# Redesigning a minibinder against an OsmC family protein

The target was an OsmC family protein from Actinomycetes.

Target sequence: MTELWVQRTGTRRYTGQSSRGAEVLIGSEDVEGVFTPGELLKIALAACTGMSSDRPLSRRLGDDYDATVRVSGAADRENELYPRLDEILQVDMSELDAEAVERLLVVVERAVDRVCTVGRTLKAGTEVTLAIETD

Starting binder: DENTLYLVQLKSGAYLAYRRTADGKRSNYYIMLDPDVKYTPEEAAEIFREMFGAEIILVSEDED

Computed backbone of the complex, before any changes:
């Protein structure tokens, strides 16, 4: 089981770590070279979408296909949430005719809807709890 | 203009954008993947315009 944590490394700066040795630098928007928490949420969604689409895309387009998932969404400052996140999958399907493109997209949409854990979690509105432990 | 995307709504309700090559074929496909969100064509075009900084031309499936 992978452990995950973040440690404060400065004012509004944290370093995320995993027991598998992964690391991510986190900070406020004006800090160069790091992600904000909101940006990481969006990146996690985009990556999950891309990975969920991998099997149908690679099976049809080959193992070396290129893909990019773009993601955007403005914060609602009054409620401190993202009311909507938008994703666009960029992939070259130039070798497919229009009917083949549509058939492939049906399979891709179905795979992403079924398999993308991050997307499904956001749509469900997962319970979150906080415990504060002091010495 | 080389920075133009042609946007079509598919039968599923998803949006597909693409560029055209010099010989009129489609290239560089961009797919909006969340069919549960119902955008109008104009709303979808705005999202593509903002993400890509591109001119968006709405087309129908029958025209292409």
């Amino acid at each position: 089981m992978t452990e995950l944590w973040v440690q404060r490394t400065g004012t509004r700066r944290y370093t995320g770590q995993s027991s598998r040795g992964a690391e991510v630098l986190i900070g406020s928007e004006d800090v160069e070279g790091v992600f904000t928490p909101g940006e990481l949420l969006k990146i996690a969604l985009a990556a999950c979408t891309g990975m969920s689409s991998d099997r149908p895309l690679s099976r049809r387009l080959g193992d070396d296909y290129d893909a990019t998932v773009r993601v955007s969404g403005a914060a609602d400052r009054e409620n401190e949430l993202y009311p909507r996140l938008d994703e666009i999958l960029q992939v070259d399907m130039s070798e497919l005719d229009a009917e083949a493109v549509e058939r492939l997209l049906v399979v891709v949409e179905r795979a992403v809807d079924r398999v993308c854990t991050v997307g499904r979690t956001l749509k469900a509105g997962t319970e979150v709890t906080l415990a504060i432990e002091t010495d | 203009d080389e920075n133009t995307l042609y946007l079509v709504q598919l039968k599923s309700g998803a949006y597909l954008a693409y560029r055209r090559t010099a010989d009129g074929k489609r290239s560089n496909y961009y797919i909006m993947l969340d069919p549960d969100v119902k955008y109008t064509p104009e709303e979808a075009a705005e999202i593509f315009r903002e993400m890509f900084g591109a001119e968006i031309i709405l087309v129908s499936e029958d025209e292409d």

Every structure and every shift in binding was computed, not measured.

## Step 1: L16→E, Y29→I, I31→R

Swapping L16→E, Y29→I and I31→R together seemed to hurt predicted binding. Binder Y29 and I31 had made backbone hydrogen bonds to target V91 and L89, respectively, while L16 grazed target V101 and L105. The variant could not be placed reliably. Two new charges beside this greasy surface were plausibly costly, though no swap could be singled out. The starting design remained the running best.

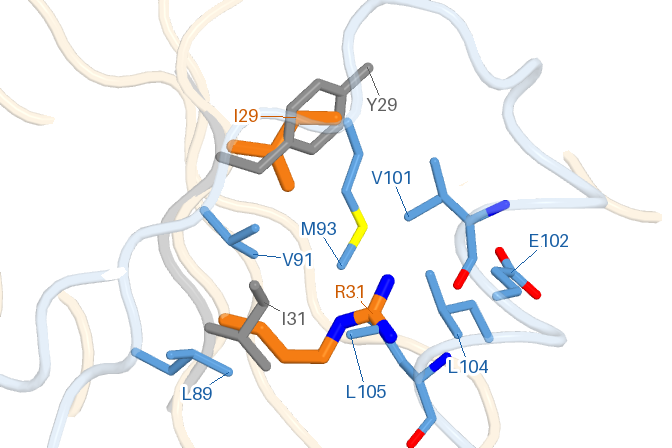
I31→R and Y29→I, overlaid on the earlier pose near target L89, V91, M93 and L105, with old side chains gray, new ones orange and target residues blue. Throughout, dashed lines are the polar contacts of just the one model drawn; the text goes by what most predictions agree on, which may be fewer bonds.

## Step 2: L10→F, D36→A, F52→D

For L10→F, D36→A and F52→D, the computed verdict was strongly detrimental. L10 had touched target E102, D36 had salt-bridged target K123 despite the nearby target D113, and F52 had leaned on target R70 and I88. No dependable pose emerged. Losing the salt bridge or putting a carboxylate against the isoleucine could each have contributed.

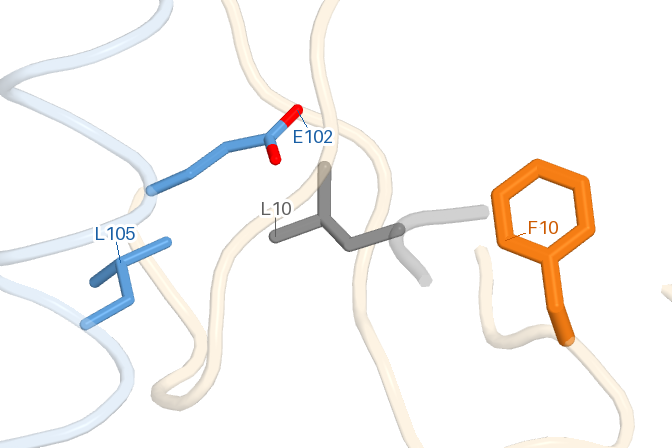
L10→F, overlaid on the earlier pose beside target E102 and L105.

## Step 3: L33→Y

L33→Y was likely a setback for predicted binding. The leucine, in a binder loop, had rested against target L89. The variant's position was uncertain, so I could only infer that a long, polar-tipped ring fitted this spot poorly.

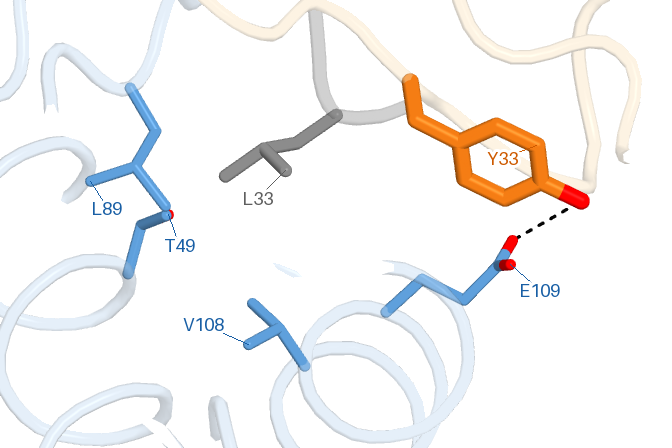
L33→Y with target T49, L89, V108 and E109.

## Step 4: Y29→E

Relative to the running best, Y29→E was predicted to bind worse. The tyrosine had lain against target M93, S94 and V101, and no convincing complex formed without it. Glutamate could in principle keep the backbone hydrogen bond, so the likelier problem was trading a broad ring for a charge on a mostly nonpolar patch.

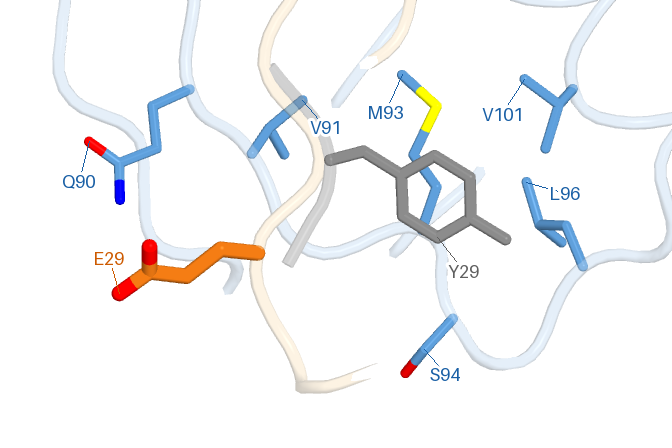
Y29→E near target V91, M93, S94 and V101.

## Step 5: Y30→A

Y30→A left the binder's predicted affinity essentially unaltered and was not kept. Alanine still touched target Q90, as tyrosine had. Binder F52 now reached that glutamine too, and M51 gained a backbone hydrogen bond to target R70. The ring appeared dispensable, perhaps because other residues compensated.

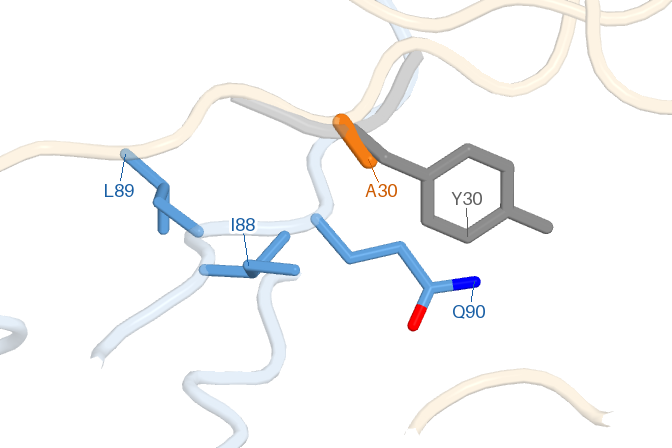
Y30→A beside target I88, L89 and Q90.

## Step 6: Y29→V

Against the running best, Y29→V lost on predicted affinity. The model gave no trustworthy placement. Since valine is nonpolar, charge could not be the whole story at this position; covering target M93 and V101 probably took the reach and flat face of the ring.

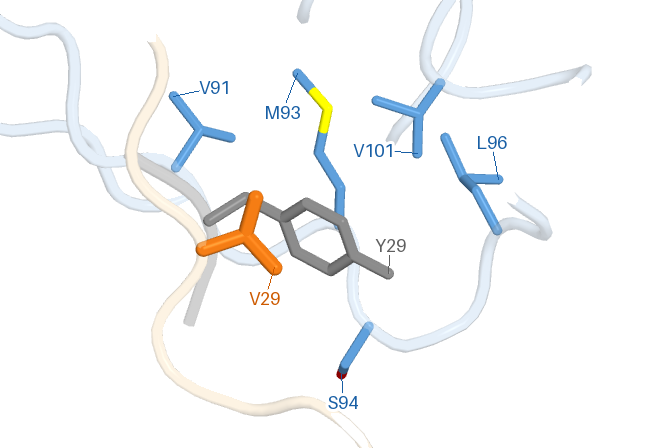
Y29→V with target V91, M93 and V101.

## Step 7: L10→N, F48→A, F52→L

Together, L10→N, F48→A and F52→L seemed to do nothing to predicted binding, and the set was dropped. N10 still met target E102, A48 only brushed target I88, and L52 held that isoleucine but lost target R70. Binder S12 gained a hydrogen bond to target E109. Gains and losses may have cancelled.

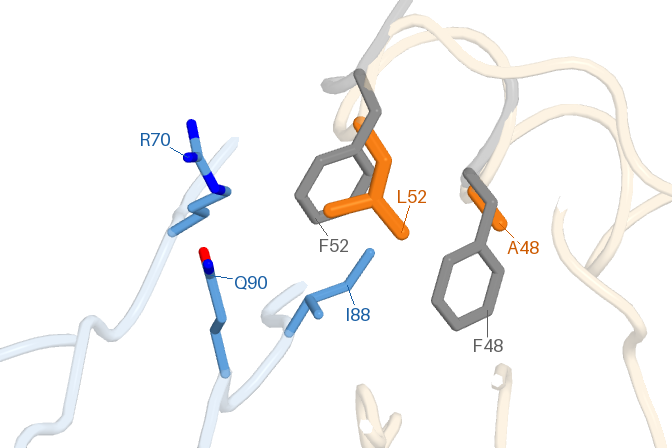
F52→L and F48→A near target R70, I88 and Q90.

## Step 8: Y29→S, Y30→L, M51→I

The variant with Y29→S, Y30→L and M51→I came out as detrimental in the calculation. Its contacts could not be read with confidence. Removing the Y29 ring was already suspect, but M51, on the binder helix, had spanned target R70, V71, S72, D86 and I88, and a shorter, branched residue may have added to the damage.

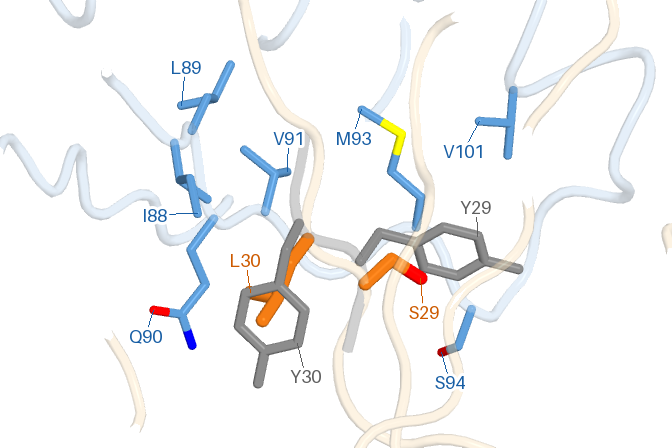
Y29→S and Y30→L alongside target Q90, V91, M93 and V101.

## Step 9: A14→L

A14→L was a likely improvement in predicted binding and became the running best. Alanine, on the binder's second strand, had scarcely reached target E109, whereas leucine settled against both L105 and E109 on the target helix. Binder L33 gained target V108 and E109, and P35 also met that glutamate. Filling this gap apparently outweighed M51 slipping off target V71, S72 and D86.

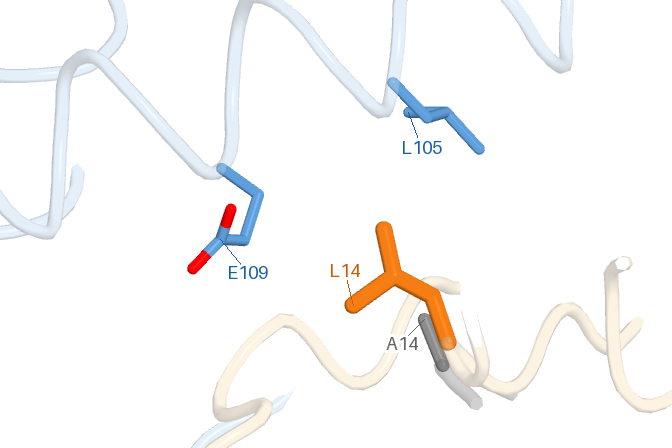
A14→L with target L105 and E109.

## Step 10: F52→L

Compared with the running best, F52→L was predicted to bind better, and it was carried forward. Leucine touched target R70 and I88 just as phenylalanine had. The visible change was next door, where binder M51 recovered target V71, S72 and D86. The smaller side chain may have let the helix seat more closely.

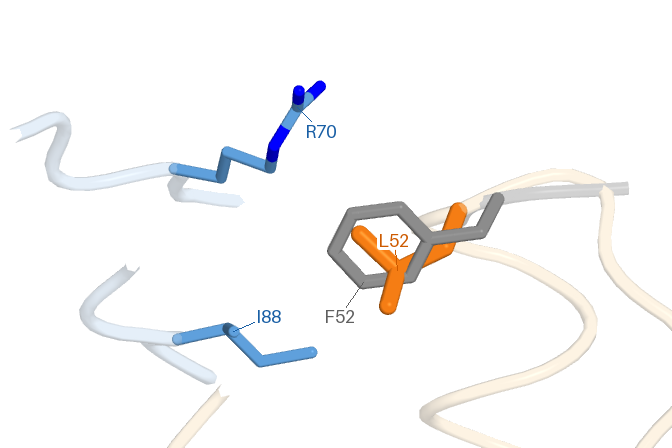
F52→L beside target R70 and I88.

## Step 11: M51→V

M51→V decreased the binder's computed affinity. Valine retained target R70 and I88 but fell short of V71, S72 and D86. Binder Y39 lost its hydrogen bond to target R84, and binder E50 came near the like-charged target D86. Methionine's length and flexibility seemed necessary for bridging these target strands.

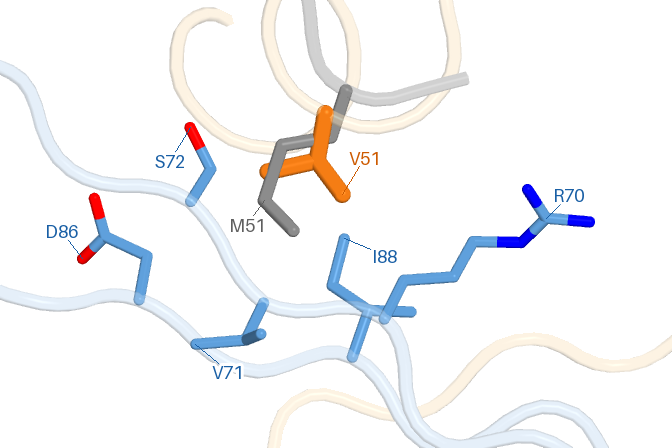
M51→V among target R70, V71, S72, D86 and I88.

## Step 12: L52→M

L52→M lost to the running best on modelled affinity. Both side chains contacted target R70 and I88, so the local contacts did not explain it. The hydrogen bond from binder Y39 to target R84 disappeared again, possibly reflecting a small shift in seating.

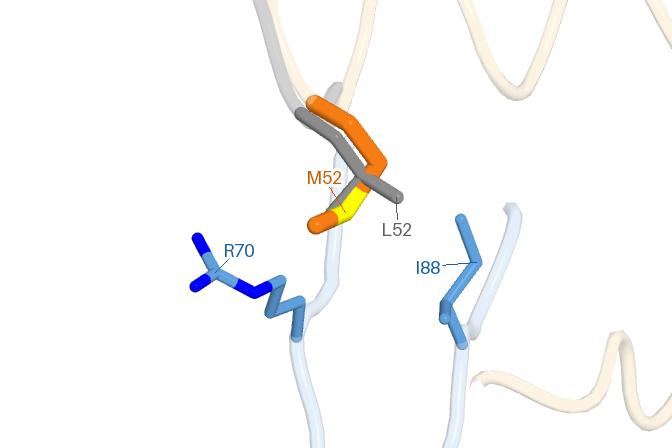
L52→M with target R70 and I88.

## Step 13: S27→E, Y30→A, V59→I

Combining S27→E, Y30→A and V59→I seemed to help predicted binding, and all three entered the running best. The contacts offered little explanation. Positions 27 and 59 had no persistent target partner before or after, and A30 merely skimmed target I88, L89 and Q90. Binder Y29 even lost target S94, and L52 lost target R70. Y30→A alone had been neutral in the starting design, so credit stayed with the set.

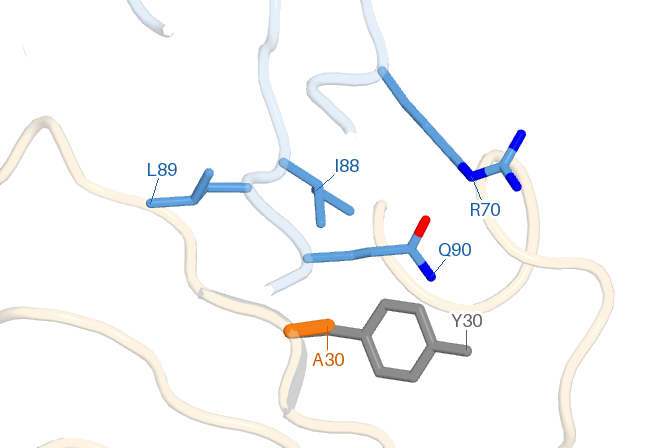
Y30→A near target R70, I88, L89 and Q90.

## Step 14: L33→Y, I47→G, E61→S

For L33→Y, I47→G and E61→S, the prediction was severely detrimental. No reliable binding mode remained. L33 had by now nestled against target L89, V108 and E109, and tyrosine there had already fared badly. Glycine removed the side chain touching target D86 and may have loosened the binder helix. Any relief of repulsion between binder E61 and target E102 was masked.

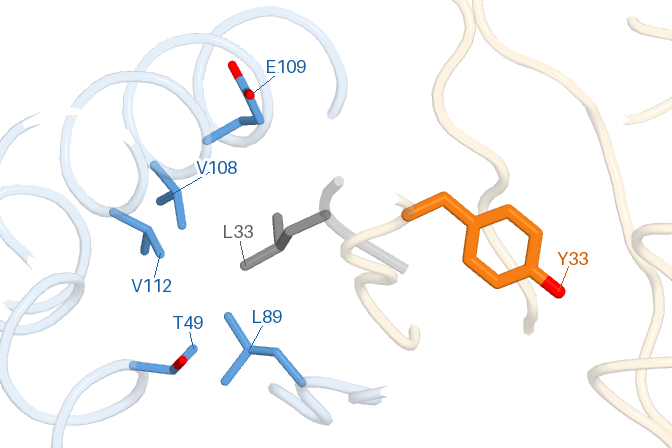
L33→Y among target L89, V108, E109 and V112.

## Step 15: M51→S

M51→S was a probable setback for computed binding. Serine made only glancing contact with target R70, S72 and I88, and binder L52 came off that isoleucine as well. As with valine, a short side chain apparently could not cover what methionine had.

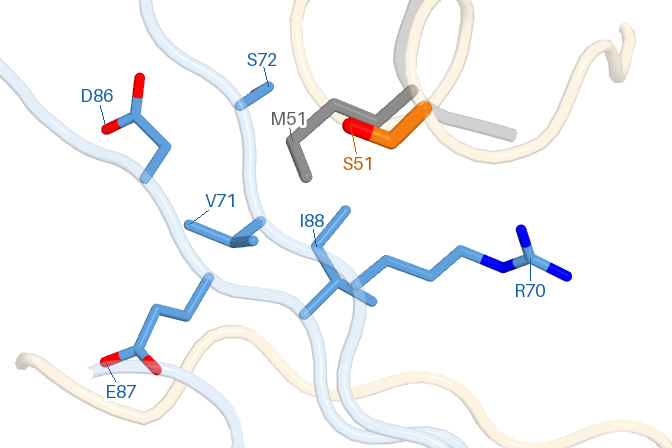
M51→S with target R70, S72, D86 and I88.

## Step 16: S12→K, D34→E, L52→Y

Relative to the running best, the variant with S12→K, D34→E and L52→Y was expected to bind far worse. K12 found no stable partner, and E34 lacked the salt bridge D34 had made to target K123. Y52 actually added contact with target R70 and a hydrogen bond to target Q90, but binder L33 and P35 lost target V108 and E109, respectively. A looser hold on the target helices may have dominated, though the responsible swap was unclear.

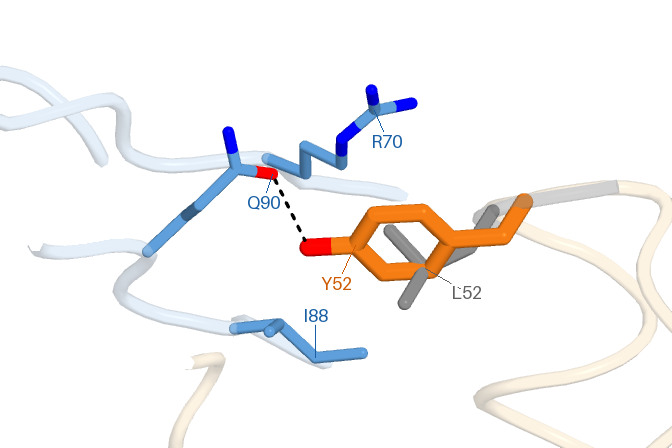
L52→Y beside target R70, I88 and Q90.

## Step 17: L52→A

L52→A sharply decreased the binder's predicted affinity. Leucine had pressed against target I88 and Q90, which alanine hardly reached. Farther off, binder I31 lost target M93, and Y39 lost its hydrogen bond to target R84. With phenylalanine and methionine also trailing leucine, this site seemed to select for shape as well as hydrophobic bulk.

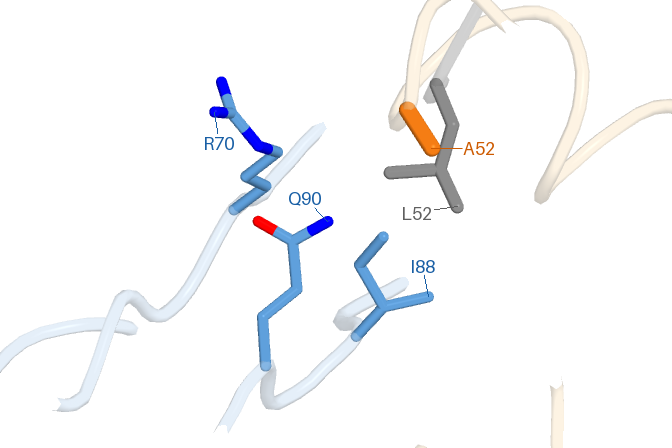
L52→A near target R70, I88 and Q90.

## Step 18: L10→K

L10→K tied with the running best on predicted affinity and was not adopted. Lysine lay against target E102 as leucine had, without forming a salt bridge. Binder L16 gained target L105, and D36 moved clear of target D113, to no evident benefit.

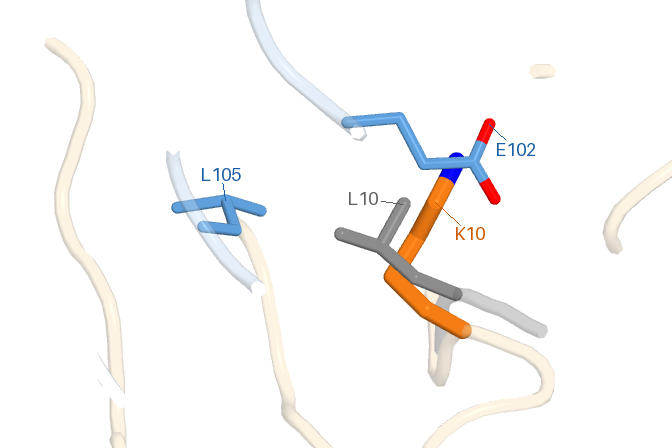
L10→K with target E102 and L105.

## Step 19: S12→K

S12→K alone seemed to hurt predicted binding. Serine had lightly touched target V106, while lysine made no lasting contact. Binder K11 gained a salt bridge to target E109, but D34 lost its own to target K123, and L33 exchanged target L89 and V108 for V112. The cost was probably indirect, and may have been part of the larger drop in step 16.

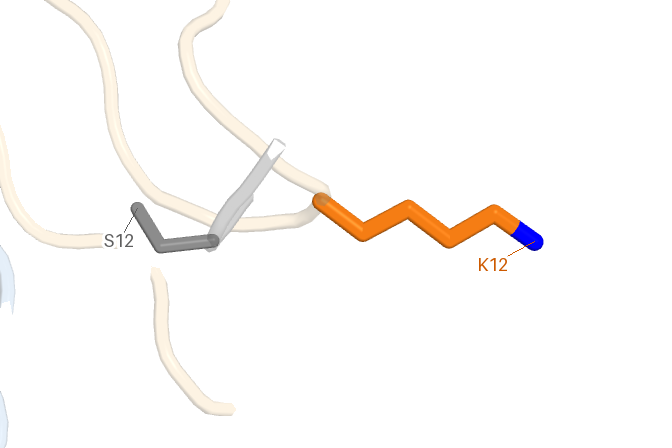
S12→K, with the old binder overlaid on the new pose and no target residue near enough to draw.

## The best design and what the target wants

The best design came from step 13. It carried A14→L, S27→E, Y30→A, F52→L and V59→I, and was predicted to bind far better than the start, with a confidently modelled interface.

Final binder: DENTLYLVQLKSGLYLAYRRTADGKRENYAIMLDPDVKYTPEEAAEIFREMLGAEIILISEDED

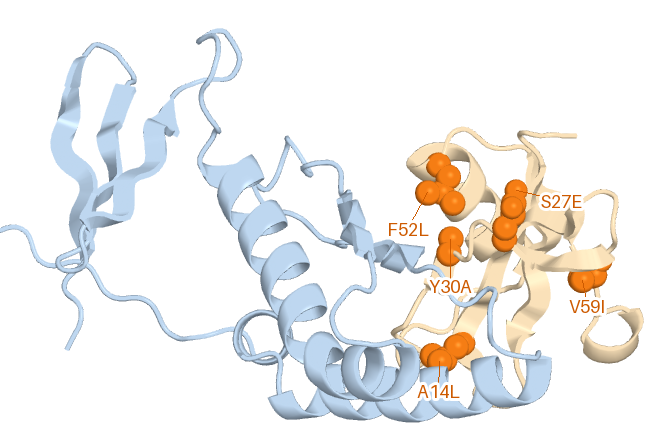
The final complex, with the target pale blue, the binder pale orange and side chains that differ from the start as orange spheres.

The predictions favored a binder that paired its backbone, at Y29 and I31, with target V91 and L89, and packed hydrophobic side chains on both sides of that strand. Position 29 preferred tyrosine to glutamate or valine. Toward the target helix bearing L105, V108 and E109, leucine beat alanine at binder position 14 and tyrosine at 33.

Across the target strands around I88, the predictions favored a long, flexible methionine at binder position 51 and a medium-sized, branched leucine at 52. Polar links from binder Y39 to target R84 and from binder D34 to target K123 looked worth preserving, although neither was tested in isolation. Binder positions 10 and 30 were tolerant.

The swaps to avoid, by these predictions, were those that removed the ring at 29, shortened 51, departed from leucine at 52, or put tyrosine at 33 or lysine at 12.